Designing a nanobody against a Clostridium cupin domain

The target is the Cupin 2 conserved barrel domain protein from Clostridium.

Target sequence: MQLVRISDHQVYSDDRFVKKDMINEEKALMFMLNLKPGQEIPPHTHGERGLIIYVVSGSGTLSVSNKTEKIAVGDAIYCSGNELFSMKNTSEGNLSCFASLTK

Starting nanobody, numbered sequentially along the chain: QVQLVESGGGLVQAGDSLRVSCAGSGFDFDYYTMGWFRQAPGKEREFVASITDRGSAGYADSVRGRFTISRDNAESMMYLQMNSLKPEDTAVYYCAADFGSVDSLRSKFSVDYWGQGTQVTVSS

Computed backbone of the complex, before any changes:
Amino acid sequence: MQLVRISDHQVYSDDRFVKKDMINEEKALMFMLNLKPGQEIPPHTHGERGLIIYVVSGSGTLSVSNKTEKIAVGDAIYCSGNELFSMKNTSEGNLSCFASLTK
Amino acid sequence: QVQLVESGGGLVQAGDSLRVSCAGSGFDFDYYTMGWFRQAPGKEREFVASITDRGSAGYADSVRGRFTISRDNAESMMYLQMNSLKPEDTAVYYCAADFGSVDSLRSKFSVDYWGQGTQVTVSS
């Protein structure tokens, strides 16, 4: 069993978004995506792994391929590995998401 | 069409130096933590060295002080300078890329893209 405290991994930087690793296992990666206001995660793909996102705090926008959705606390999103993913903190507060890449 | 292409491998004698290179294309190199892993015959792929997008380097204990990782983001290149080579350094060396992580790339499971590998052979 591996236990992580999400609050210990809500780490932000003035320079750019923070991808903070939590658990790295063969079948599942777990990490935090942490964005100050105005920060972006640029478009990219995840190969064979599907991406699961859960909004822990804050709000913003998330784009998958050509679709953009507003996201807020409590929202959960799935994105297949071959889809182009990006995210932006369009709010005035910090955005923090739990993320997992699975097979 | 992400590609990582290693080069510079070869056969050397124990105590020699060798530099291997990795060319990245098809992705925004500046957003990736880059690393080197190696795999000897009959063994699992193991961590060698990593360098974050901000230039912070980390090393496996077995290579610390002998190997130096570096990157040139303008040319989308990563390098591994290997000094004081030993027969136990013999392996296929793989370039690895991990998107956006601020943590050192040490787990093969977190790697997003692998190169095809370059053979390094150190004879005694």
């Amino acid at each position: 069993m591996q236990l992580v405290r999400i609050s210990d991994h809500q780490v932000y930087s003035d320079d750019r978004f923070v991808k903070k690793d939590m658990i790295n296992e063969e079948k599942a990666l777990m990490f935090m995506l942490n964005l100050k206001p105005g920060q972006e995660i640029p478009p990219h793909t995840h190969g064979e792994r599907g991406l699961i996102i859960y909004v822990v705090s804050g709000s913003g926008t998330l784009s998958v391929s050509n679709k953009t959705e507003k996201i807020a606390v409590g929202d959960a999103i799935y994105c297949s590995g071959n889809e182009l993913f990006s995210m932006k903190n369009t709010s005035e507060g910090n955005l923090s998401c739990f993320a997992s890449l699975t097979k | 069409q992400v590609q990582l292409v290693e080069s510079g491998g070869g056969l050397v004698q124990a105590g020699d130096s060798l530099r291997v290179s990795c060319a990245g294309s098809g992705f925004d190199f500046d957003y990736y933590t880059m690393g080197w892993f190696r795999q000897a015959p009959g063994k699992e792929r193991e961590f060698v060295a990593s360098i974050t997008d901000r230039g912070s380097a980390g090393y496996a204990d077995s290579v610390r002080g002998r190997f130096t990782i570096s990157r040139d983001n303008a040319e989308s290149m990563m390098y591994l300078q290997m000094n004081s080579l030993k027969p136990e350094d013999t392996a296929v060396y793989y370039c690895a890329a991990d998107f956006g992580s601020v943590d050192s790339l040490r787990s093969k499971f977190s790697v997003d893209y692998w190169g095809q590998g370059t053979q390094v052979t150190v004879s005694s």

All structures here, and the effects attributed to each sequence change, are computed predictions rather than measurements.

In the V102E, F109Y, S110T variant, predicted recognition of the target is poorer than in the starting design, which remains the baseline. All three mutations lie in the binder's CDR3 loop. Val102 packs on the target's Val18 and forms a backbone hydrogen bond with its Lys19; glutamate keeps only the packing. Tyr109 retains phenylalanine's contacts, while position 110 shifts from the target's Leu29 to Asn24. The binder's Ser101 and Asp103 also lose hydrogen bonds to target Asp21, suggesting that this stretch has loosened.

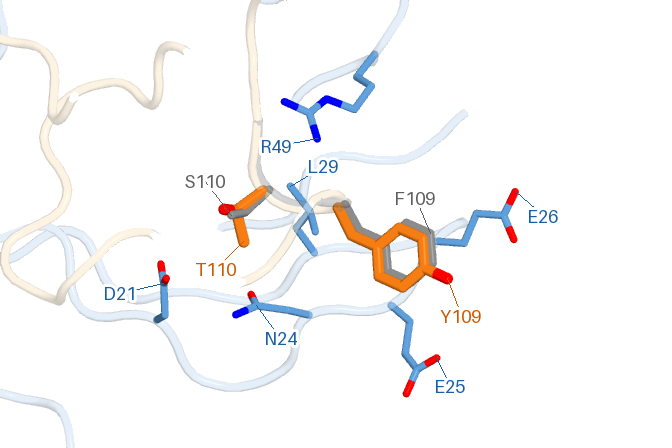
F109Y and S110T near target Asn24, Glu25, Glu26 and Leu29, with old side chains gray, new ones orange and target residues blue. Throughout, dashed lines are the polar contacts of just the one model drawn; a bond that most other predictions lack is treated as absent in the text.

With F109Y alone, predicted affinity roughly matches the baseline, which stays unchanged. Either ring packs on the target's Glu25 and Glu26, and the backbone still bonds to its Arg49. The added hydroxyl seems to offer little, so the previous decline more likely involves V102E or S110T.

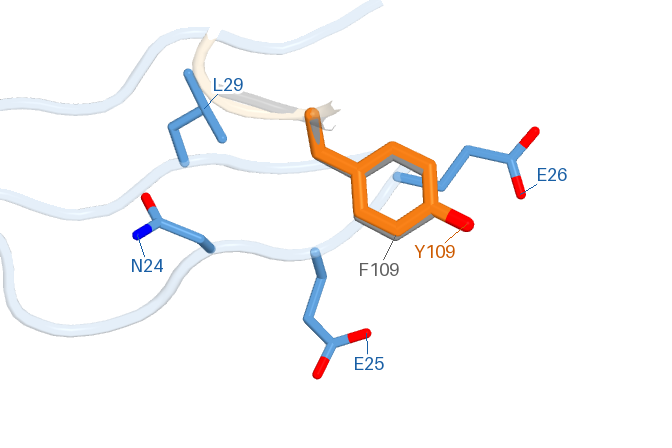
F109Y beside target Asn24, Glu25, Glu26 and Leu29.

For D103Y, predicted affinity is lower than the baseline's. The binder's Asp103 forms a salt bridge with target Lys20 and a hydrogen bond to the backbone of target Asp21. Tyrosine merely rests against Lys20, and the neighboring Ser101 and Val102 lose their hydrogen bonds too. A small acidic side chain appears to anchor this segment, despite the like charge on Asp21.

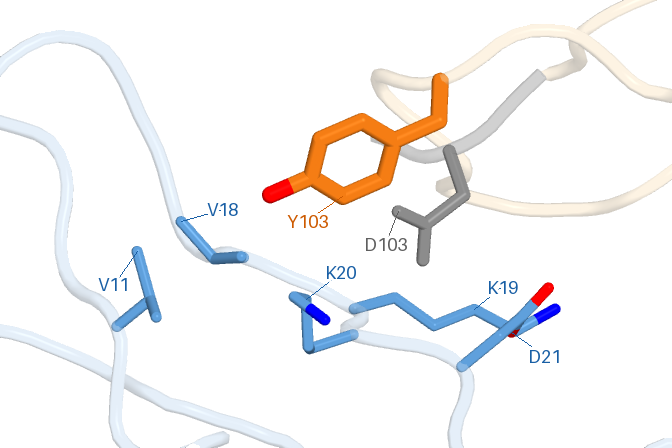
D103Y with target Val18, Lys19, Lys20 and Asp21.

With G100A, S101T and F109D, modelled binding suffers. Ala100 trades glycine's backbone bond to target Arg16 for packing on Phe17, and Thr101 loses serine's hydrogen bond to target Asp21. Asp109 keeps the old contacts but places a negative charge near the target's Glu25 and Glu26. The lost bonds or charge repulsion could each contribute.

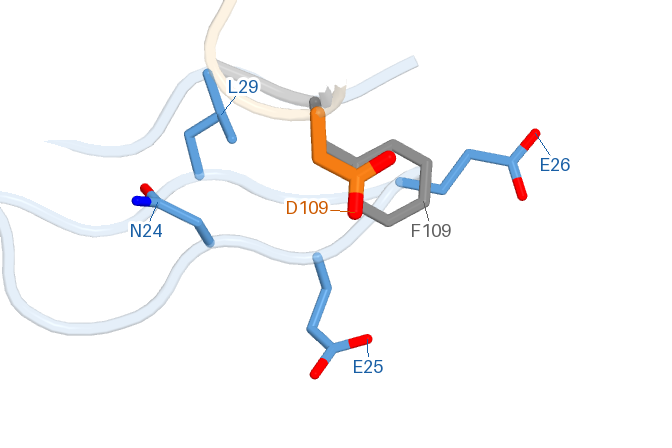
F109D beside target Asn24, Glu25 and Glu26.

Under F99K, S107V and F109L, predicted binding is far worse. The model cannot place this binder reliably, so only the old contacts can guide us. In CDR3, Phe99 nestles among the target's Phe17, Ile41, Pro42 and His44, while Ser107 touches its Asn24 and Phe109 its two glutamates. Putting charged lysine into the largely nonpolar site of Phe99 is the likeliest problem, though it is not tested alone.

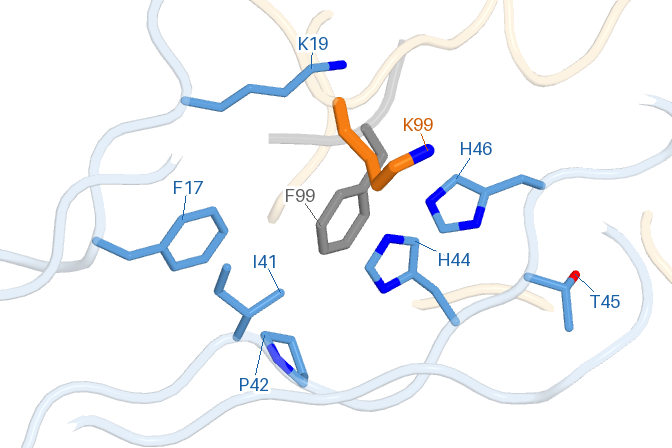
F99K, laid onto the earlier design's pose, among target Phe17, Ile41, Pro42 and His44.

In silico, the S101T, V102L, F109N variant's affinity declines relative to the baseline. Thr101 again fails to bond with target Asp21, and Leu102 touches target Val18 but loses the backbone bond to Lys19. Asn109 preserves phenylalanine's contacts, which points tentatively to the changes at 101 and 102.

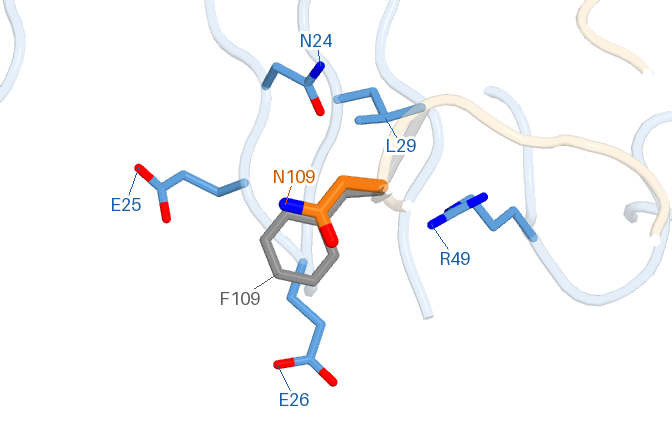
F109N with target Asn24, Glu25, Glu26 and Arg49.

In the D98R, S101T, F109Y variant, predicted recognition is about equal to that of the baseline, which is retained. In CDR3, Asp98 pairs with the target's Lys19 but lies near its negative Asp21. Arginine reverses this, pairing with Asp21 while lying near positive Lys19. Thr101 has no stable contact, and Tyr109 behaves as before. Gains and losses may be cancelling.

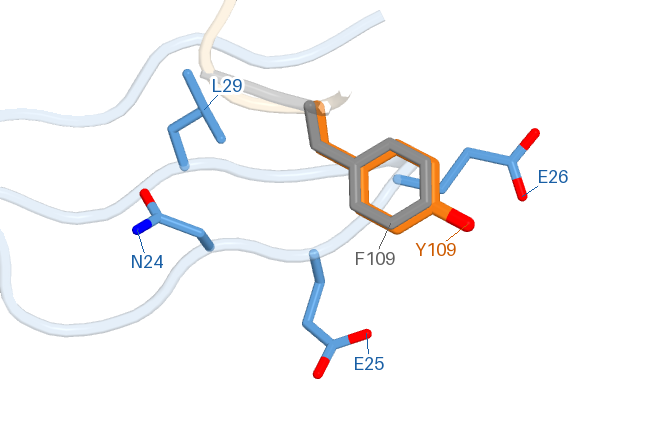
F109Y alongside target Asn24, Glu25 and Glu26.

With D98K alone, predicted affinity increases, and this variant becomes the baseline. Lys98 forms a salt bridge with target Asp21 without the close approach to Lys19 seen with arginine. The binder's Ser101 also gains packing and a hydrogen bond with target Lys19, although the backbone bonds from Gly100 to target Arg16 and Val111 to target Arg49 disappear. The benefit plausibly comes from keeping a salt bridge while shedding a repulsion.

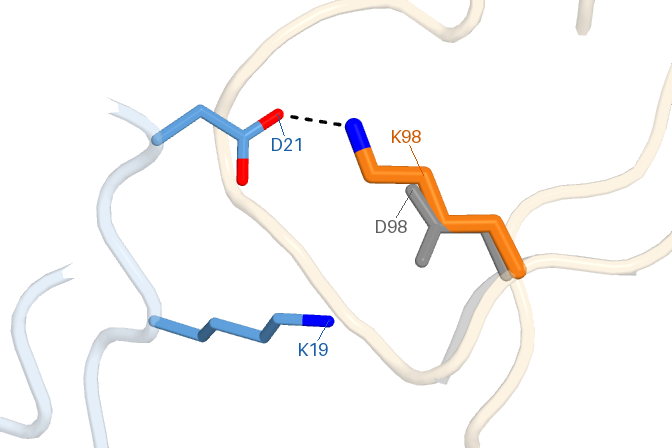
D98K with target Lys19 and Asp21.

For R54A with F99W, predicted affinity is lower than in the new baseline. There, Arg54 in CDR2 forms a salt bridge with target Asp15, which alanine cannot make. Trp99 keeps all of phenylalanine's contacts and adds packing on target Lys19. The missing bridge may explain the decline, or the larger ring may fit less comfortably.

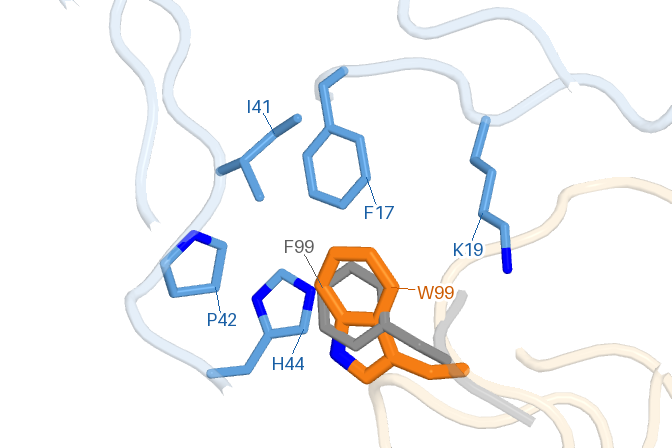
F99W among target Phe17, Lys19, Ile41, Pro42 and His44.

With G100D and D103E, modelled binding suffers. Gly100 only grazes the target, whereas aspartate here brings a negative charge close to target Asp21. Glu103 still pairs with target Lys20 but loses aspartate's packing and its bond to the Asp21 backbone. The binder's Ser101 and Val102 shed contacts too. Charge alone seems insufficient at 103, though G100D may share responsibility.

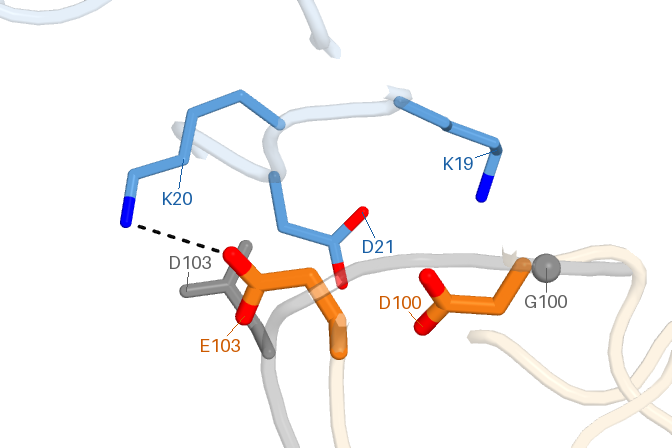
D103E and G100D near target Lys19, Lys20 and Asp21.

Under F99Q, predicted binding is far worse. Gln99 keeps the backbone bond to target Lys19, and it touches and hydrogen bonds to His44, but packing on the target's Phe17, Ile41 and Pro42 vanishes. As a single mutation, this is the clearest evidence that a new polar bond does not replace the ring's nonpolar contact.

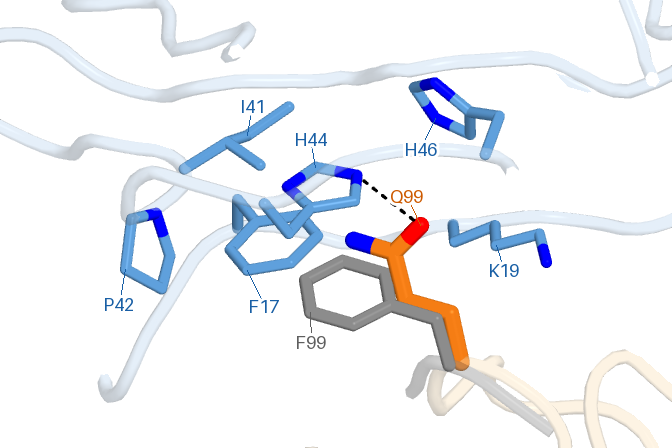
F99Q among target Phe17, Ile41, Pro42 and His44.

In silico, the Y31L, V102M, D103S variant's affinity declines steeply. In CDR1, Tyr31 lies against the target's Arg16, Phe17 and Pro42, while leucine reaches only Pro42. Met102 and Ser103 scarcely meet the target, giving up the packing on Val18, the backbone bond to Lys19 and the salt bridge to Lys20. Several anchors fail together, so their shares cannot be separated.

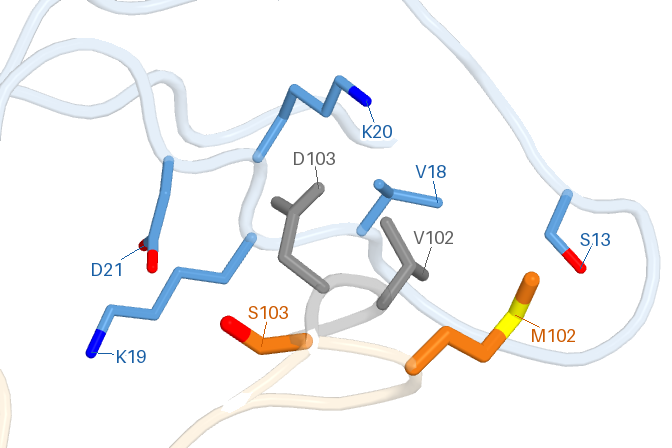
D103S and V102M near target Ser13, Val18, Lys19, Lys20 and Asp21.

In the F99L, D103Q variant, predicted recognition is poorer than in the baseline. Leu99 retains most of the nonpolar contact but misses target Ile41. Gln103 keeps the bond to the target's Asp21 backbone, yet without a charge it forms no salt bridge to Lys20. Each replacement seems to do only part of the original job.

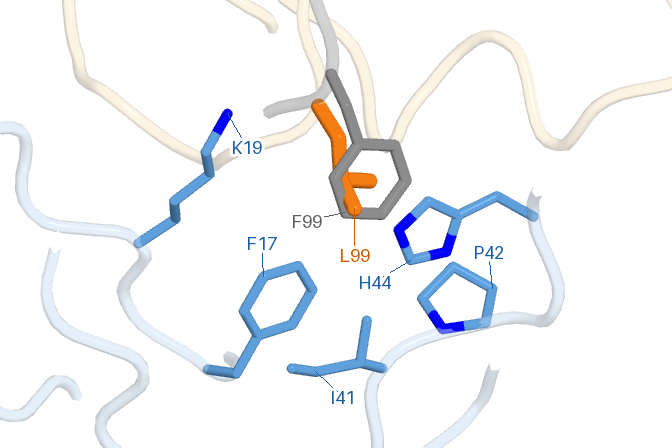
F99L among target Phe17, Ile41, Pro42 and His44.

With R54L, F99L and F109Y, predicted affinity decreases. Leu54 loses the salt bridge to target Asp15. Leu99 now touches only the target's Phe17 and His44, and its backbone bond to Lys19 is gone. Tyr109 loses contact with target Asn24, but since F109Y was neutral earlier, the two leucines are the likelier causes.

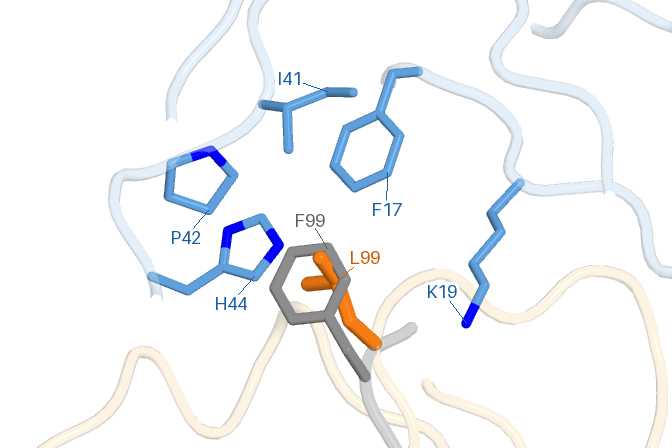
F99L with target Phe17, Lys19, Ile41, Pro42 and His44.

For G100A, S107N and F109N, predicted affinity is higher, and all three pass into the baseline. Ala100, like glycine, only brushes the target. Asn107 and Asn109 each hydrogen bond to the backbone of target Asn24, where serine and phenylalanine only packed. Further along CDR3, Tyr113 gains contacts with the target's His46 and Gly47. The amides may seat this end of the loop better, but G100A and F109N each appeared in a poorer variant, so the benefit may depend on the combination.

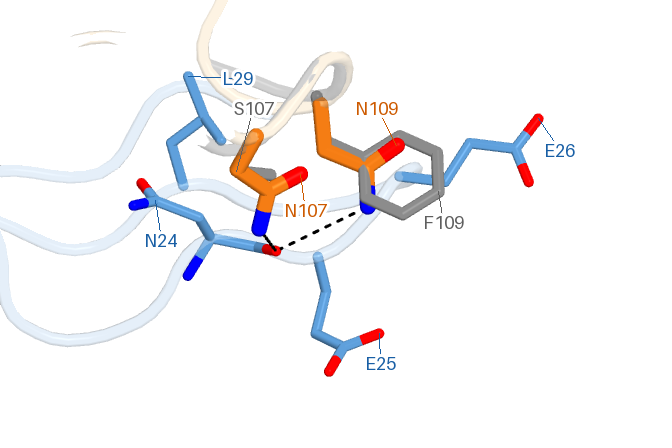
F109N and S107N beside target Asn24, Glu25 and Glu26.

With Y31V, D112W and Y113S, modelled binding suffers badly, and no dependable bound arrangement emerges. In the baseline, Tyr31 packs on the target's Phe17 and Pro42, Tyr113 bonds along its loop from Thr45 to Gly47, and Asp112 makes only glancing contact. Shrinking both tyrosines probably removes important support, while the bulky tryptophan may add crowding.

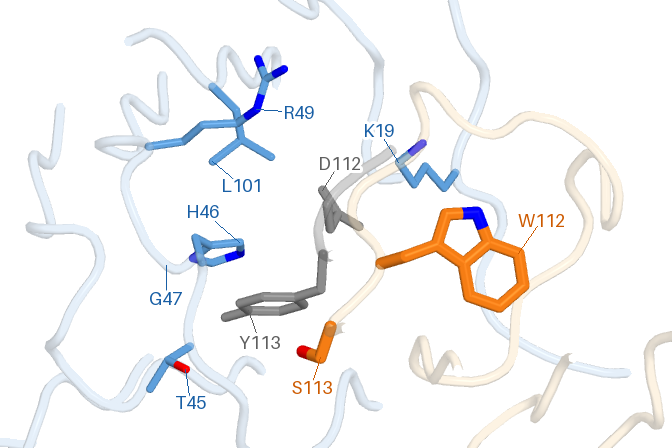
Y113S and D112W near target Lys19, Thr45, His46, Gly47 and Leu101.

Under T33D and S56I, predicted binding is better, and both mutations are kept. Position 33 is in CDR1 and position 56 in CDR2, and neither touches the target consistently before or after. The contacts do not explain this gain.

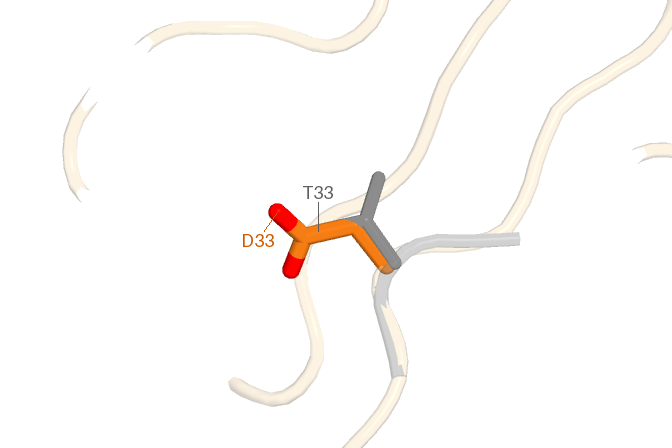
T33D, with no target residue close enough to be drawn.

This variant is the best overall. It carries T33D, S56I, D98K, G100A, S107N and F109N, has a confidently modelled interface, and is predicted to bind far better than the starting design.

Final nanobody: QVQLVESGGGLVQAGDSLRVSCAGSGFDFDYYDMGWFRQAPGKEREFVASITDRGIAGYADSVRGRFTISRDNAESMMYLQMNSLKPEDTAVYYCAAKFASVDSLRNKNSVDYWGQGTQVTVSS

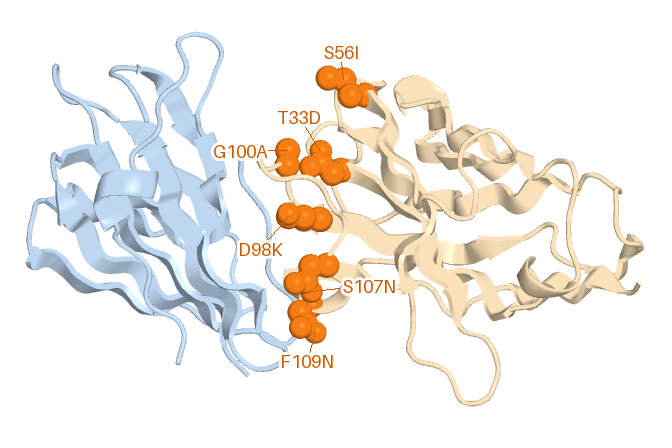
The final complex, with the target pale blue, the binder pale orange and side chains that differ from the start shown as orange spheres.

The predictions favor a binder whose CDR3 carries most of the interface. At position 99 they favor phenylalanine against the target's Phe17, Ile41, Pro42 and His44. Along the target strand from Val18 to Asp21, they favor lysine at 98 to pair with Asp21, serine at 101 for hydrogen bonds, valine at 102 for packing and backbone pairing, and aspartate at 103 to bridge to Lys20.

Evidence elsewhere comes mostly from combined mutations. It supports keeping Arg54 opposite target Asp15, Tyr31 by target Pro42, and Tyr113 along the target's Thr45 to Gly47. Position 109 is more flexible, with asparagine offering a bond to target Asn24. Asn107, whose own bond does not persist in the final model, accompanies a predicted gain, as do Ala100, Asp33 and Ile56, without a proven individual role.

The predictions argue against polar or charged residues at 99, longer side chains at 102, replacing Asp103, shrinking both tyrosines, and adding negative charge near the target's Asp21, Glu25 or Glu26.